Side-chain swaps in a nanobody against an EexN family lipoprotein

The target is an EexN family lipoprotein from Candidatus Enterovibrio escacola.

Target sequence: MFQYLRLLLLAIVLVGCGEATYDVDYYASHDTERLEKLDWCKKSMDRKLLTNCLNALDADTDIKIKKMFGDGFPRT

Starting nanobody, numbered sequentially along the chain: EVQLVESGGGLVQAGGSLRLSCVASGILDENDLLAWYRQPPGNERDWVATIAVLVILYADSVKGRFTVSRDNAKNTLYLQMNSLEPEDTATYYCWDHDNKIWGQGTLVTVSS

Co-folded model of the target and the binder:
């Protein structure tokens, strides 16, 4: 009984250690976490395709586009 | 300390093509947003095209005629200009948005 409970708890801990998924709006409002995630993401091709990496990059791109063009889209 | 240097400008007849290059003196971050701007004689500097990992954007006046591209291995930004018109005459500048750095410019003159 006790041995099976310990094994079950270990299995739950191992399965539950994955990173939570964050969306584009989260990364848009959390500058430090977005920039740290992007640095981590660019270190390998496998990382760049992860959902959090794509969402962090999308948020970062949106922020840069807004700063470049202001409130409206590009004009001459 | 990164510097940007444009090249490939010159004199070309209307309907012709040119390819501009912008070479960085150091490593550009692959996530940097890069752009081309142009300044017609006697006018303000106008946006032409933007490239980042997830986005490529063009000004309406050049859409379908100009193509921006990037070679990260060479730290180089390109602008392929086709079907050139006299209104495309300008000094062309590359811009690194993340580092806030302009290139020195390259002159393009399109004669009718």
């Amino acid at each position: 009984m006790f041995q099976y409970l310990r094994l079950l708890l270990l299995a739950i801990v191992l399965v539950g250690c994955g990173e939570a998924t964050y969306d584009v709006d989260y990364y848009a409002s959390h500058d430090t976490e977005r920039l740290e995630k992007l640095d981590w993401c660019k270190k390998s091709m496998d990382r760049k395709l992860l959902t959090n990496c794509l969402n962090a990059l999308d948020a970062d791109t949106d922020i840069k586009i807004k700063k470049m063009f202001g409130d409206g889209f590009p004009r001459t | 300390e990164v510097q940007l240097v444009e090249s490939g400008g010159g004199l070309v007849q209307a309907g012709g093509s040119l390819r501009l290059s912008c070479v960085a003196s150091g490593i550009l971050d692959e996530n940097d947003l890069l752009a081309w701007y142009r300044q017609p004689p006697g006018n303000e500097r106008d946006w032409v095209a933007t490239i980042a990992v997830l986005v490529i954007l063009y000004a309406d006046s050049v859409k379908g005629r100009f193509t921006v591209s990037r070679d990260n291995a060479k730290n180089t930004l390109y602008l392929q200009m086709n079907s050139l018109e006299p209104e495309d005459t300008a000094t062309y500048y590359c811009w690194d948005h993340d580092n806030k750095i302009w290139g020195q410019g390259t002159l393009v003159t399109v004669s009718s």

All structures and binding effects here are predicted by computation, not measured in a laboratory.

Candidate 1. Summary for D29Y, in CDR1: a large predicted setback. The binder's D29 forms a salt bridge with target K42, whereas tyrosine only rests against that lysine. Elsewhere, binder N31 and L57 gain contacts and H97 loses target K67. The likely cost is the charge pair, which a neutral ring cannot supply. The starting design remains the incumbent.

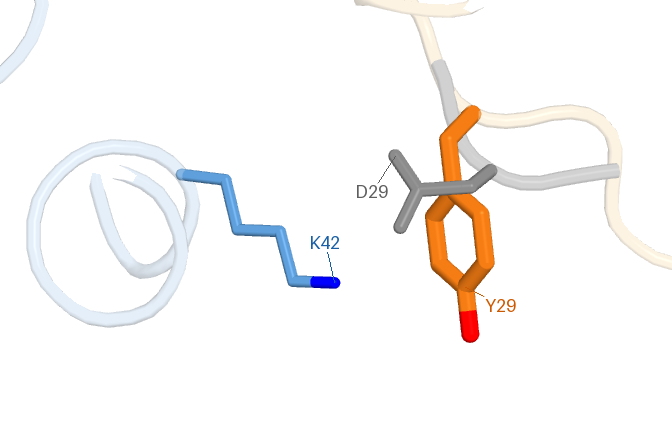
D29Y beside target K42, with the old side chain in gray, the new one in orange and the target in blue. These views use one predicted model apiece and draw its polar contacts as dashes; the text goes by what most predictions agree on, which may be fewer bonds.

Candidate 2. On the matter of L54F, in CDR2, predicted binding suffers. The binder's leucine lies against target L57 and D58. Phenylalanine keeps target L57 and reaches the target's own L54, but leaves D58. The flat, larger ring may fit this helical surface less well than leucine does. The swap is dropped.

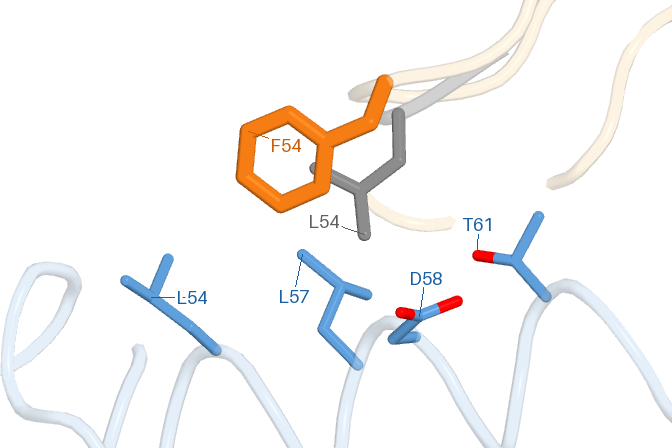
L54F with target L54, L57, D58 and T61.

Candidate 3. Introduced into this binder, K100G in CDR3 is a predicted improvement. Neither lysine nor glycine holds a steady contact with the target. Nearby, binder W95 gains target M68, while H97 loses K67 and M68. The contacts do not explain the gain, though glycine may let the loop settle differently, or removing a positive charge may help near a lysine-rich helix. This becomes the incumbent.

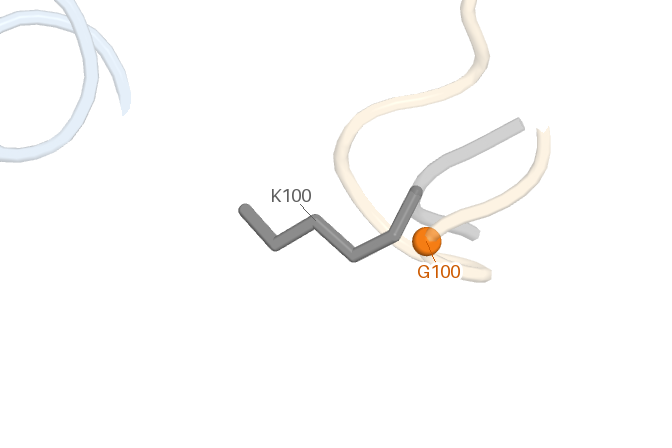
K100G, with no target residue close enough to draw.

Candidate 4. Summary for N31S in CDR1 with L54D in CDR2: a large predicted setback. In the incumbent, binder N31 makes a backbone hydrogen bond to target K64, and binder L54 sits against target L57 and D58. The variant cannot be placed reliably on the target, so its contacts are unknown. Aspartate would remove a nonpolar surface and bring negative charge near D58, but the two swaps cannot be separated. Both are dropped.

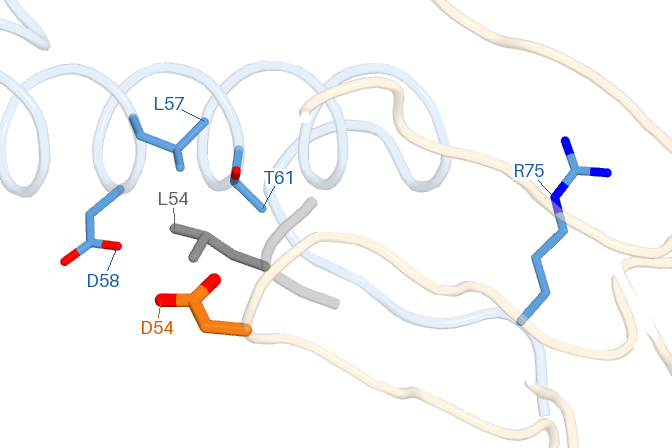
L54D with target L57, D58, T61 and R75.

Candidate 5. On the matter of E30V, in CDR1, binding is predicted to suffer. The binder's glutamate forms a salt bridge with target K48, while valine only grazes target K42. A short, uncharged side chain has nothing to pair with either lysine, which probably accounts for the loss. E30 stays.

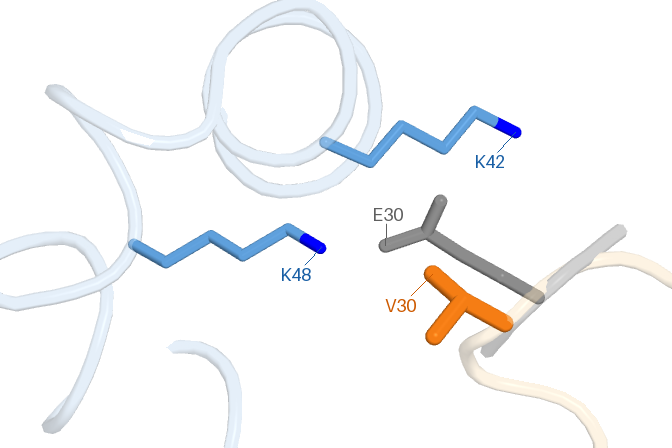
E30V with target K42 and K48.

Candidate 6. Introduced into the incumbent, H97L in CDR3 improves computed binding. The binder's histidine touches only target K64, whereas leucine spans K64, K67 and M68. Methionine and the hydrocarbon stems of lysines offer a nonpolar surface that plausibly suits leucine better than a polar ring. A close approach between like charges, binder D98 and target D60, also disappears. The incumbent now carries K100G and H97L.

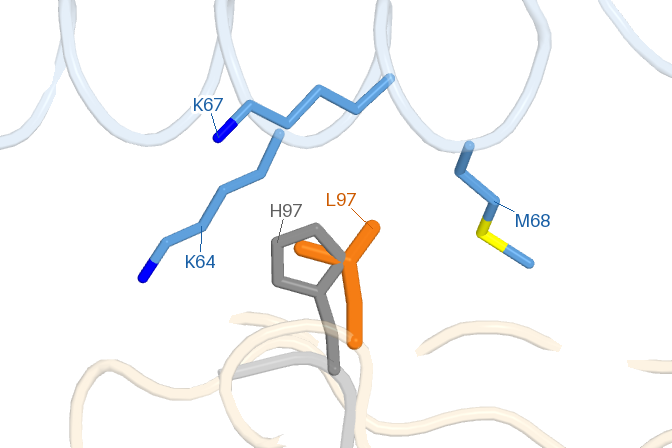
H97L with target K64, K67 and M68.

Candidate 7. Summary for T50V, in CDR2: a neutral change in predicted binding. The binder's threonine touches target M68. Valine, similar in shape but lacking the hydroxyl, keeps M68 and adds F69, while binder L33 loses M68. The gain and loss may cancel, and the hydroxyl appears dispensable. The incumbent keeps T50.

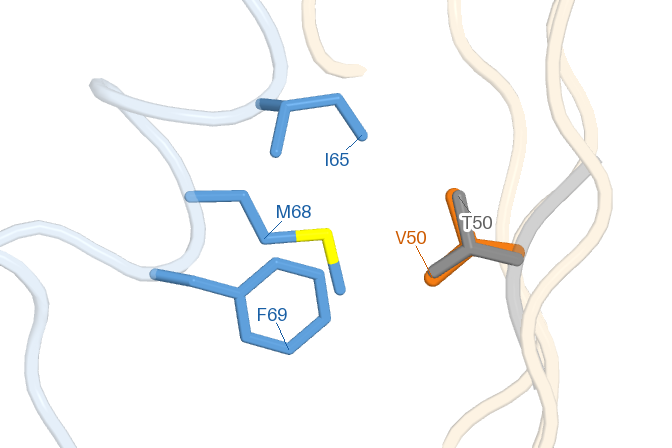
T50V with target I65, M68 and F69.

Candidate 8. On the matter of A59Q in CDR2 with D98I in CDR3, modelled binding suffers badly. Binder position 59 has no lasting target contact with either residue. Isoleucine at 98 still leans on target K64 but cannot make the aspartate's salt bridge to it. Binder L97 also loses target M68, although a like-charge approach between binder D29 and target D39 goes away. The broken salt bridge is the likeliest cause, but neither swap is tested alone. Both are dropped.

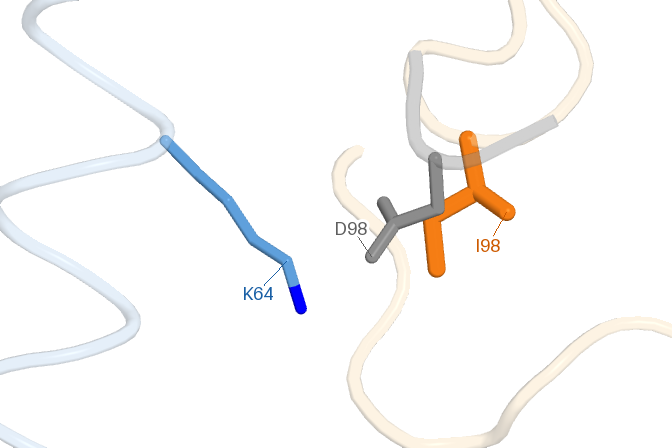
D98I beside target K64.

Candidate 9. Introduced into this binder, T50R in CDR2 is a large setback for predicted binding. Threonine sits against target M68, and with arginine no trustworthy bound arrangement emerges. Since valine is tolerated here, the trouble is probably a long, charged side chain in a confined, nonpolar spot. T50 stays.

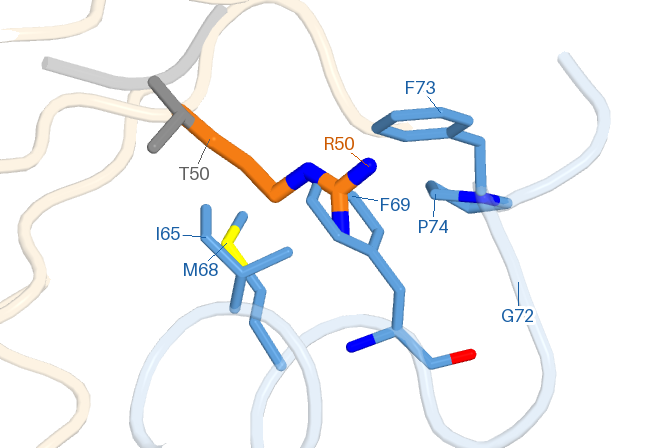
T50R, laid onto the earlier design's pose, with target I65, M68, F69, G72, F73 and P74.

Candidate 10. Summary for L57E, in CDR2: no real change in predicted binding. The binder's leucine touches target F69 and F73, and glutamate retains only F73. Binder T50 and V55 also reach F73, and binder D60 hydrogen-bonds to the backbone of target T76, while binder Y37, W47 and T50 all lose M68. Contact seems to shift from the target's helix toward its terminal loop, with gains offsetting losses. The incumbent stands.

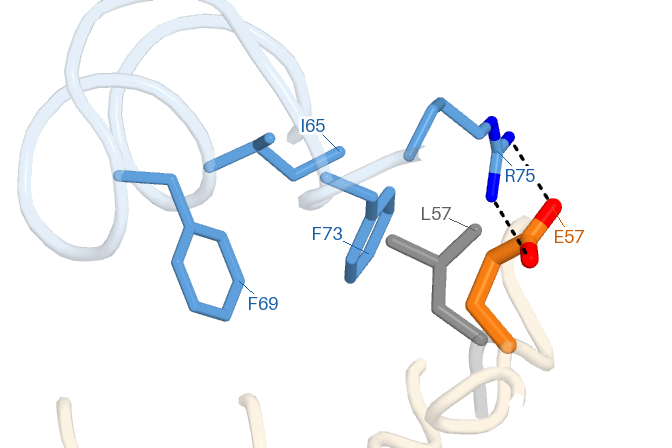
L57E with target I65, F69, F73 and R75.

Candidate 11. On the matter of D29S with D32Y, both in CDR1, expected binding suffers. Binder D29 bridges to target K42, despite lying near the like-charged D39, and binder D32 just brushes target K64. Neither replacement keeps a steady contact. Binder N31 gains target L57 and hydrogen bonds to target D60 and T61, but V53, L97 and D98 lose contacts. The result fits a need for acid at 29, as D29Y suggests, though D32Y may share the blame. Both are dropped.

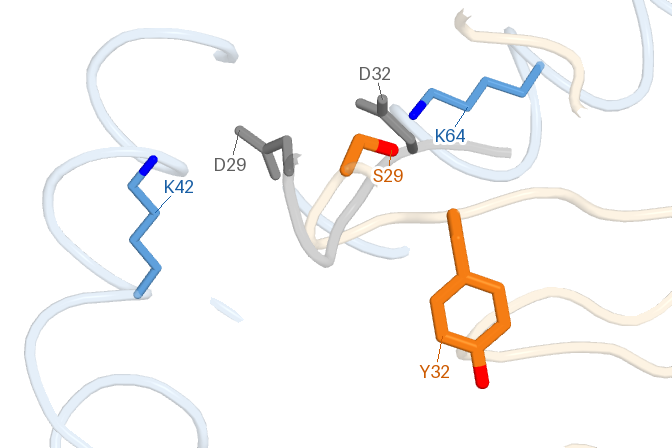
D29S and D32Y with target K42 and K64.

Candidate 12. Introduced into the incumbent, L97M in CDR3 is neutral for predicted binding. Methionine covers the same target residues as leucine: K64, K67 and M68. Both side chains are nonpolar and similar in size, which probably makes them interchangeable on this patch. The incumbent keeps L97.

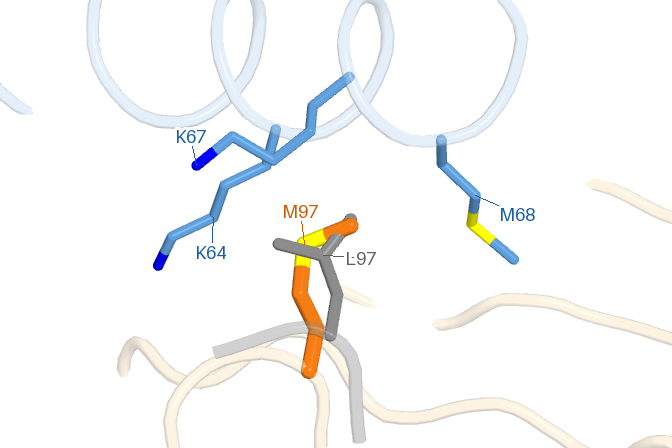
L97M with target K64, K67 and M68.

Candidate 13. Summary for L33F in CDR1 with A52G in CDR2: a predicted improvement. The binder's L33 touches target K64 and M68, whereas phenylalanine lies along T61, K64 and I65. Position 52 has no steady contact before or after. Binder V55 gains target R75, and W47 loses M68. The ring may cover the helix face better, and glycine may give it room, but this candidate alone cannot divide the credit. Both swaps join the incumbent.

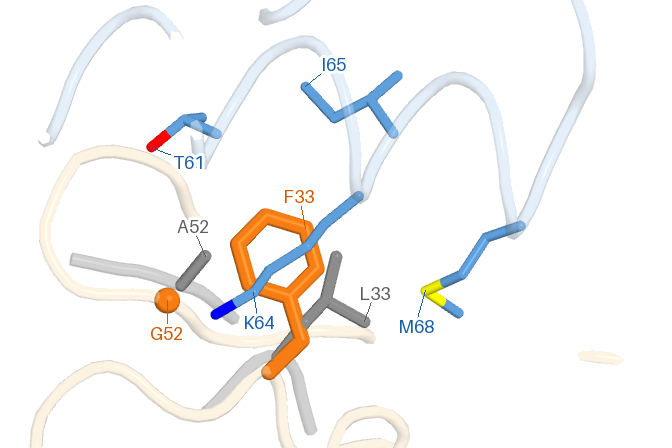
L33F and A52G with target T61, K64, I65 and M68.

Candidate 14. On the matter of F33L, which restores the CDR1 leucine while keeping G52, computed binding suffers. Leucine holds target K64 and I65 but loses T61. Binder L54 loses T61 too, while N31 gains target L57. This reversal isolates position 33: with G52 present, phenylalanine contributes, probably through its broader reach along the helix. What glycine itself adds remains unsettled. F33 stays.

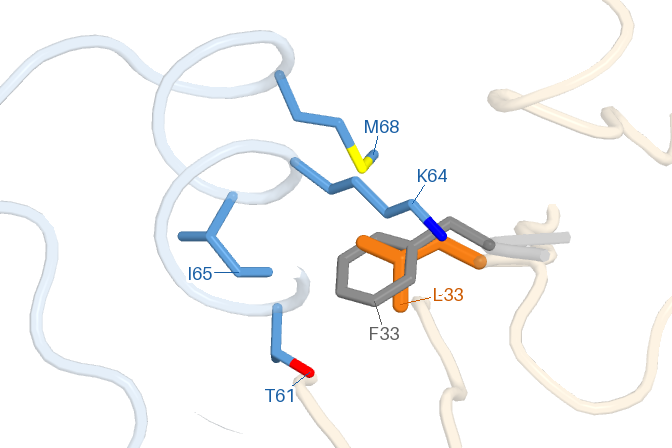
F33L with target T61, K64, I65 and M68.

Candidate 15. Introduced together into CDR2, V53L and V55I are a setback for predicted binding. Binder position 53 still touches target L57, and position 55 still touches target T61 and R75. The unchanged contacts do not explain the loss. The slightly larger side chains find no new partners and may crowd the site, but either swap could be responsible. Both valines stay.

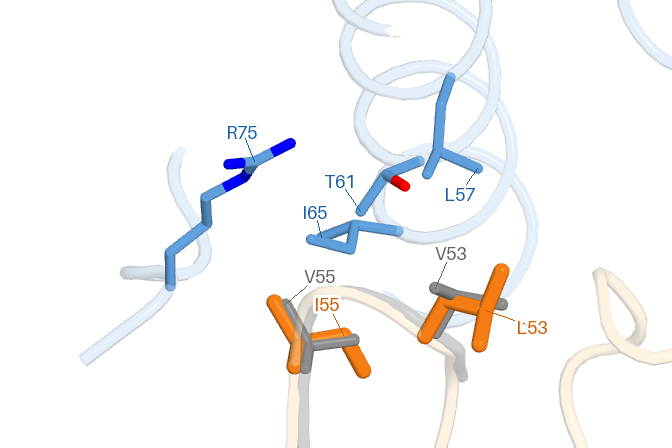
V53L and V55I with target L57, T61, I65 and R75.

Candidate 16. Summary for L54F in CDR2, now on the incumbent carrying F33 and G52: a predicted setback. The binder's leucine touches target L57, D58 and T61. Phenylalanine keeps all of these and adds target L54. The departure from D58 in candidate 2 therefore cannot explain both losses. The ring's shape or bulk may be at fault, though the contacts do not show it. Leucine stays.

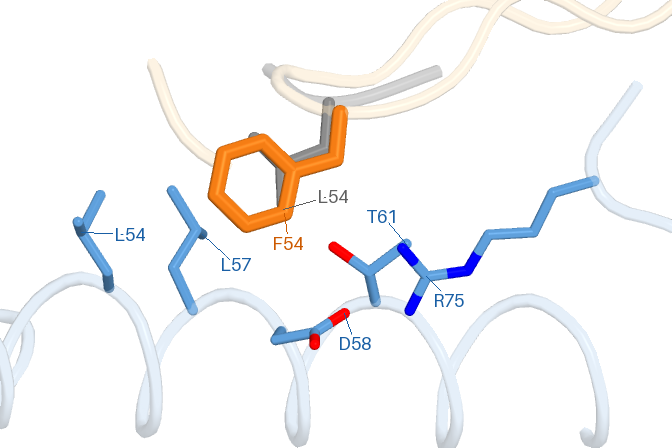
L54F with target L54, L57, D58, T61 and R75.

Candidate 17. On the matter of L97I, in CDR3, predicted binding suffers. The binder's leucine spans target K64, K67 and M68, while isoleucine loses K64. Isoleucine branches right next to the backbone, unlike leucine and methionine, and that may keep it from lying across the whole patch. L97 stays.

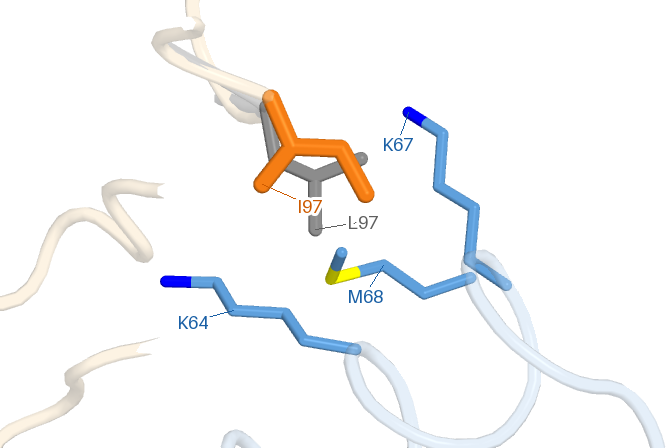
L97I with target K64, K67 and M68.

The best design is candidate 13, carrying L33F, A52G, H97L and K100G. It is predicted to bind far better than the start, with a confidently modelled interface.

Final sequence: EVQLVESGGGLVQAGGSLRLSCVASGILDENDFLAWYRQPPGNERDWVATIGVLVILYADSVKGRFTVSRDNAKNTLYLQMNSLEPEDTATYYCWDLDNGIWGQGTLVTVSS

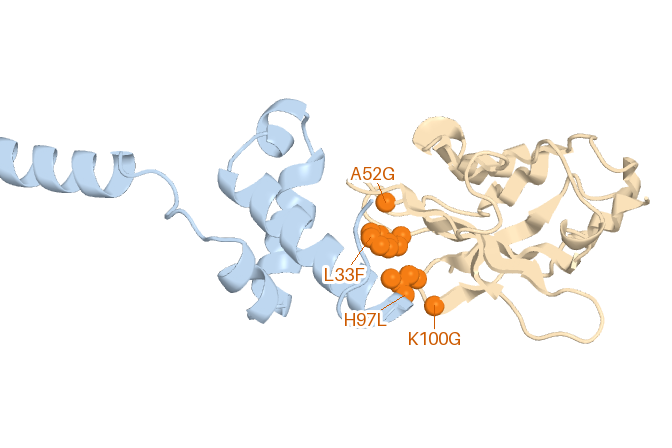
The whole final complex, with the target in pale blue, the binder in pale orange and the side chains that differ from the start as orange spheres.

Against this target, the predictions favor nonpolar coverage of the helical surface from L57 to F69. On the binder, that means phenylalanine at 33 against target T61, K64 and I65, and leucine or methionine at 97 across target K64, K67 and M68. Binder Y37, W95 and a small residue at 50, threonine or valine, surround target M68, while W47 meets target F69 and F73. Binder V53, L54 and V55 cover target L57, D58 and T61, and position 57 tolerates leucine or glutamate. The best design also has glycine at 52 and 100, neither in steady contact, with direct support only for 100.

The predictions also favor acids opposite the target's lysines: binder D29 for K42, E30 for K48 and, on evidence from a paired swap, D98 for K64. They argue against neutralizing those acids, and against arginine at 50, phenylalanine at 54, isoleucine or histidine at 97, and enlarging 53 and 55 together. Touching more of the target does not by itself improve predicted binding, and shape and charge appear to matter at least as much.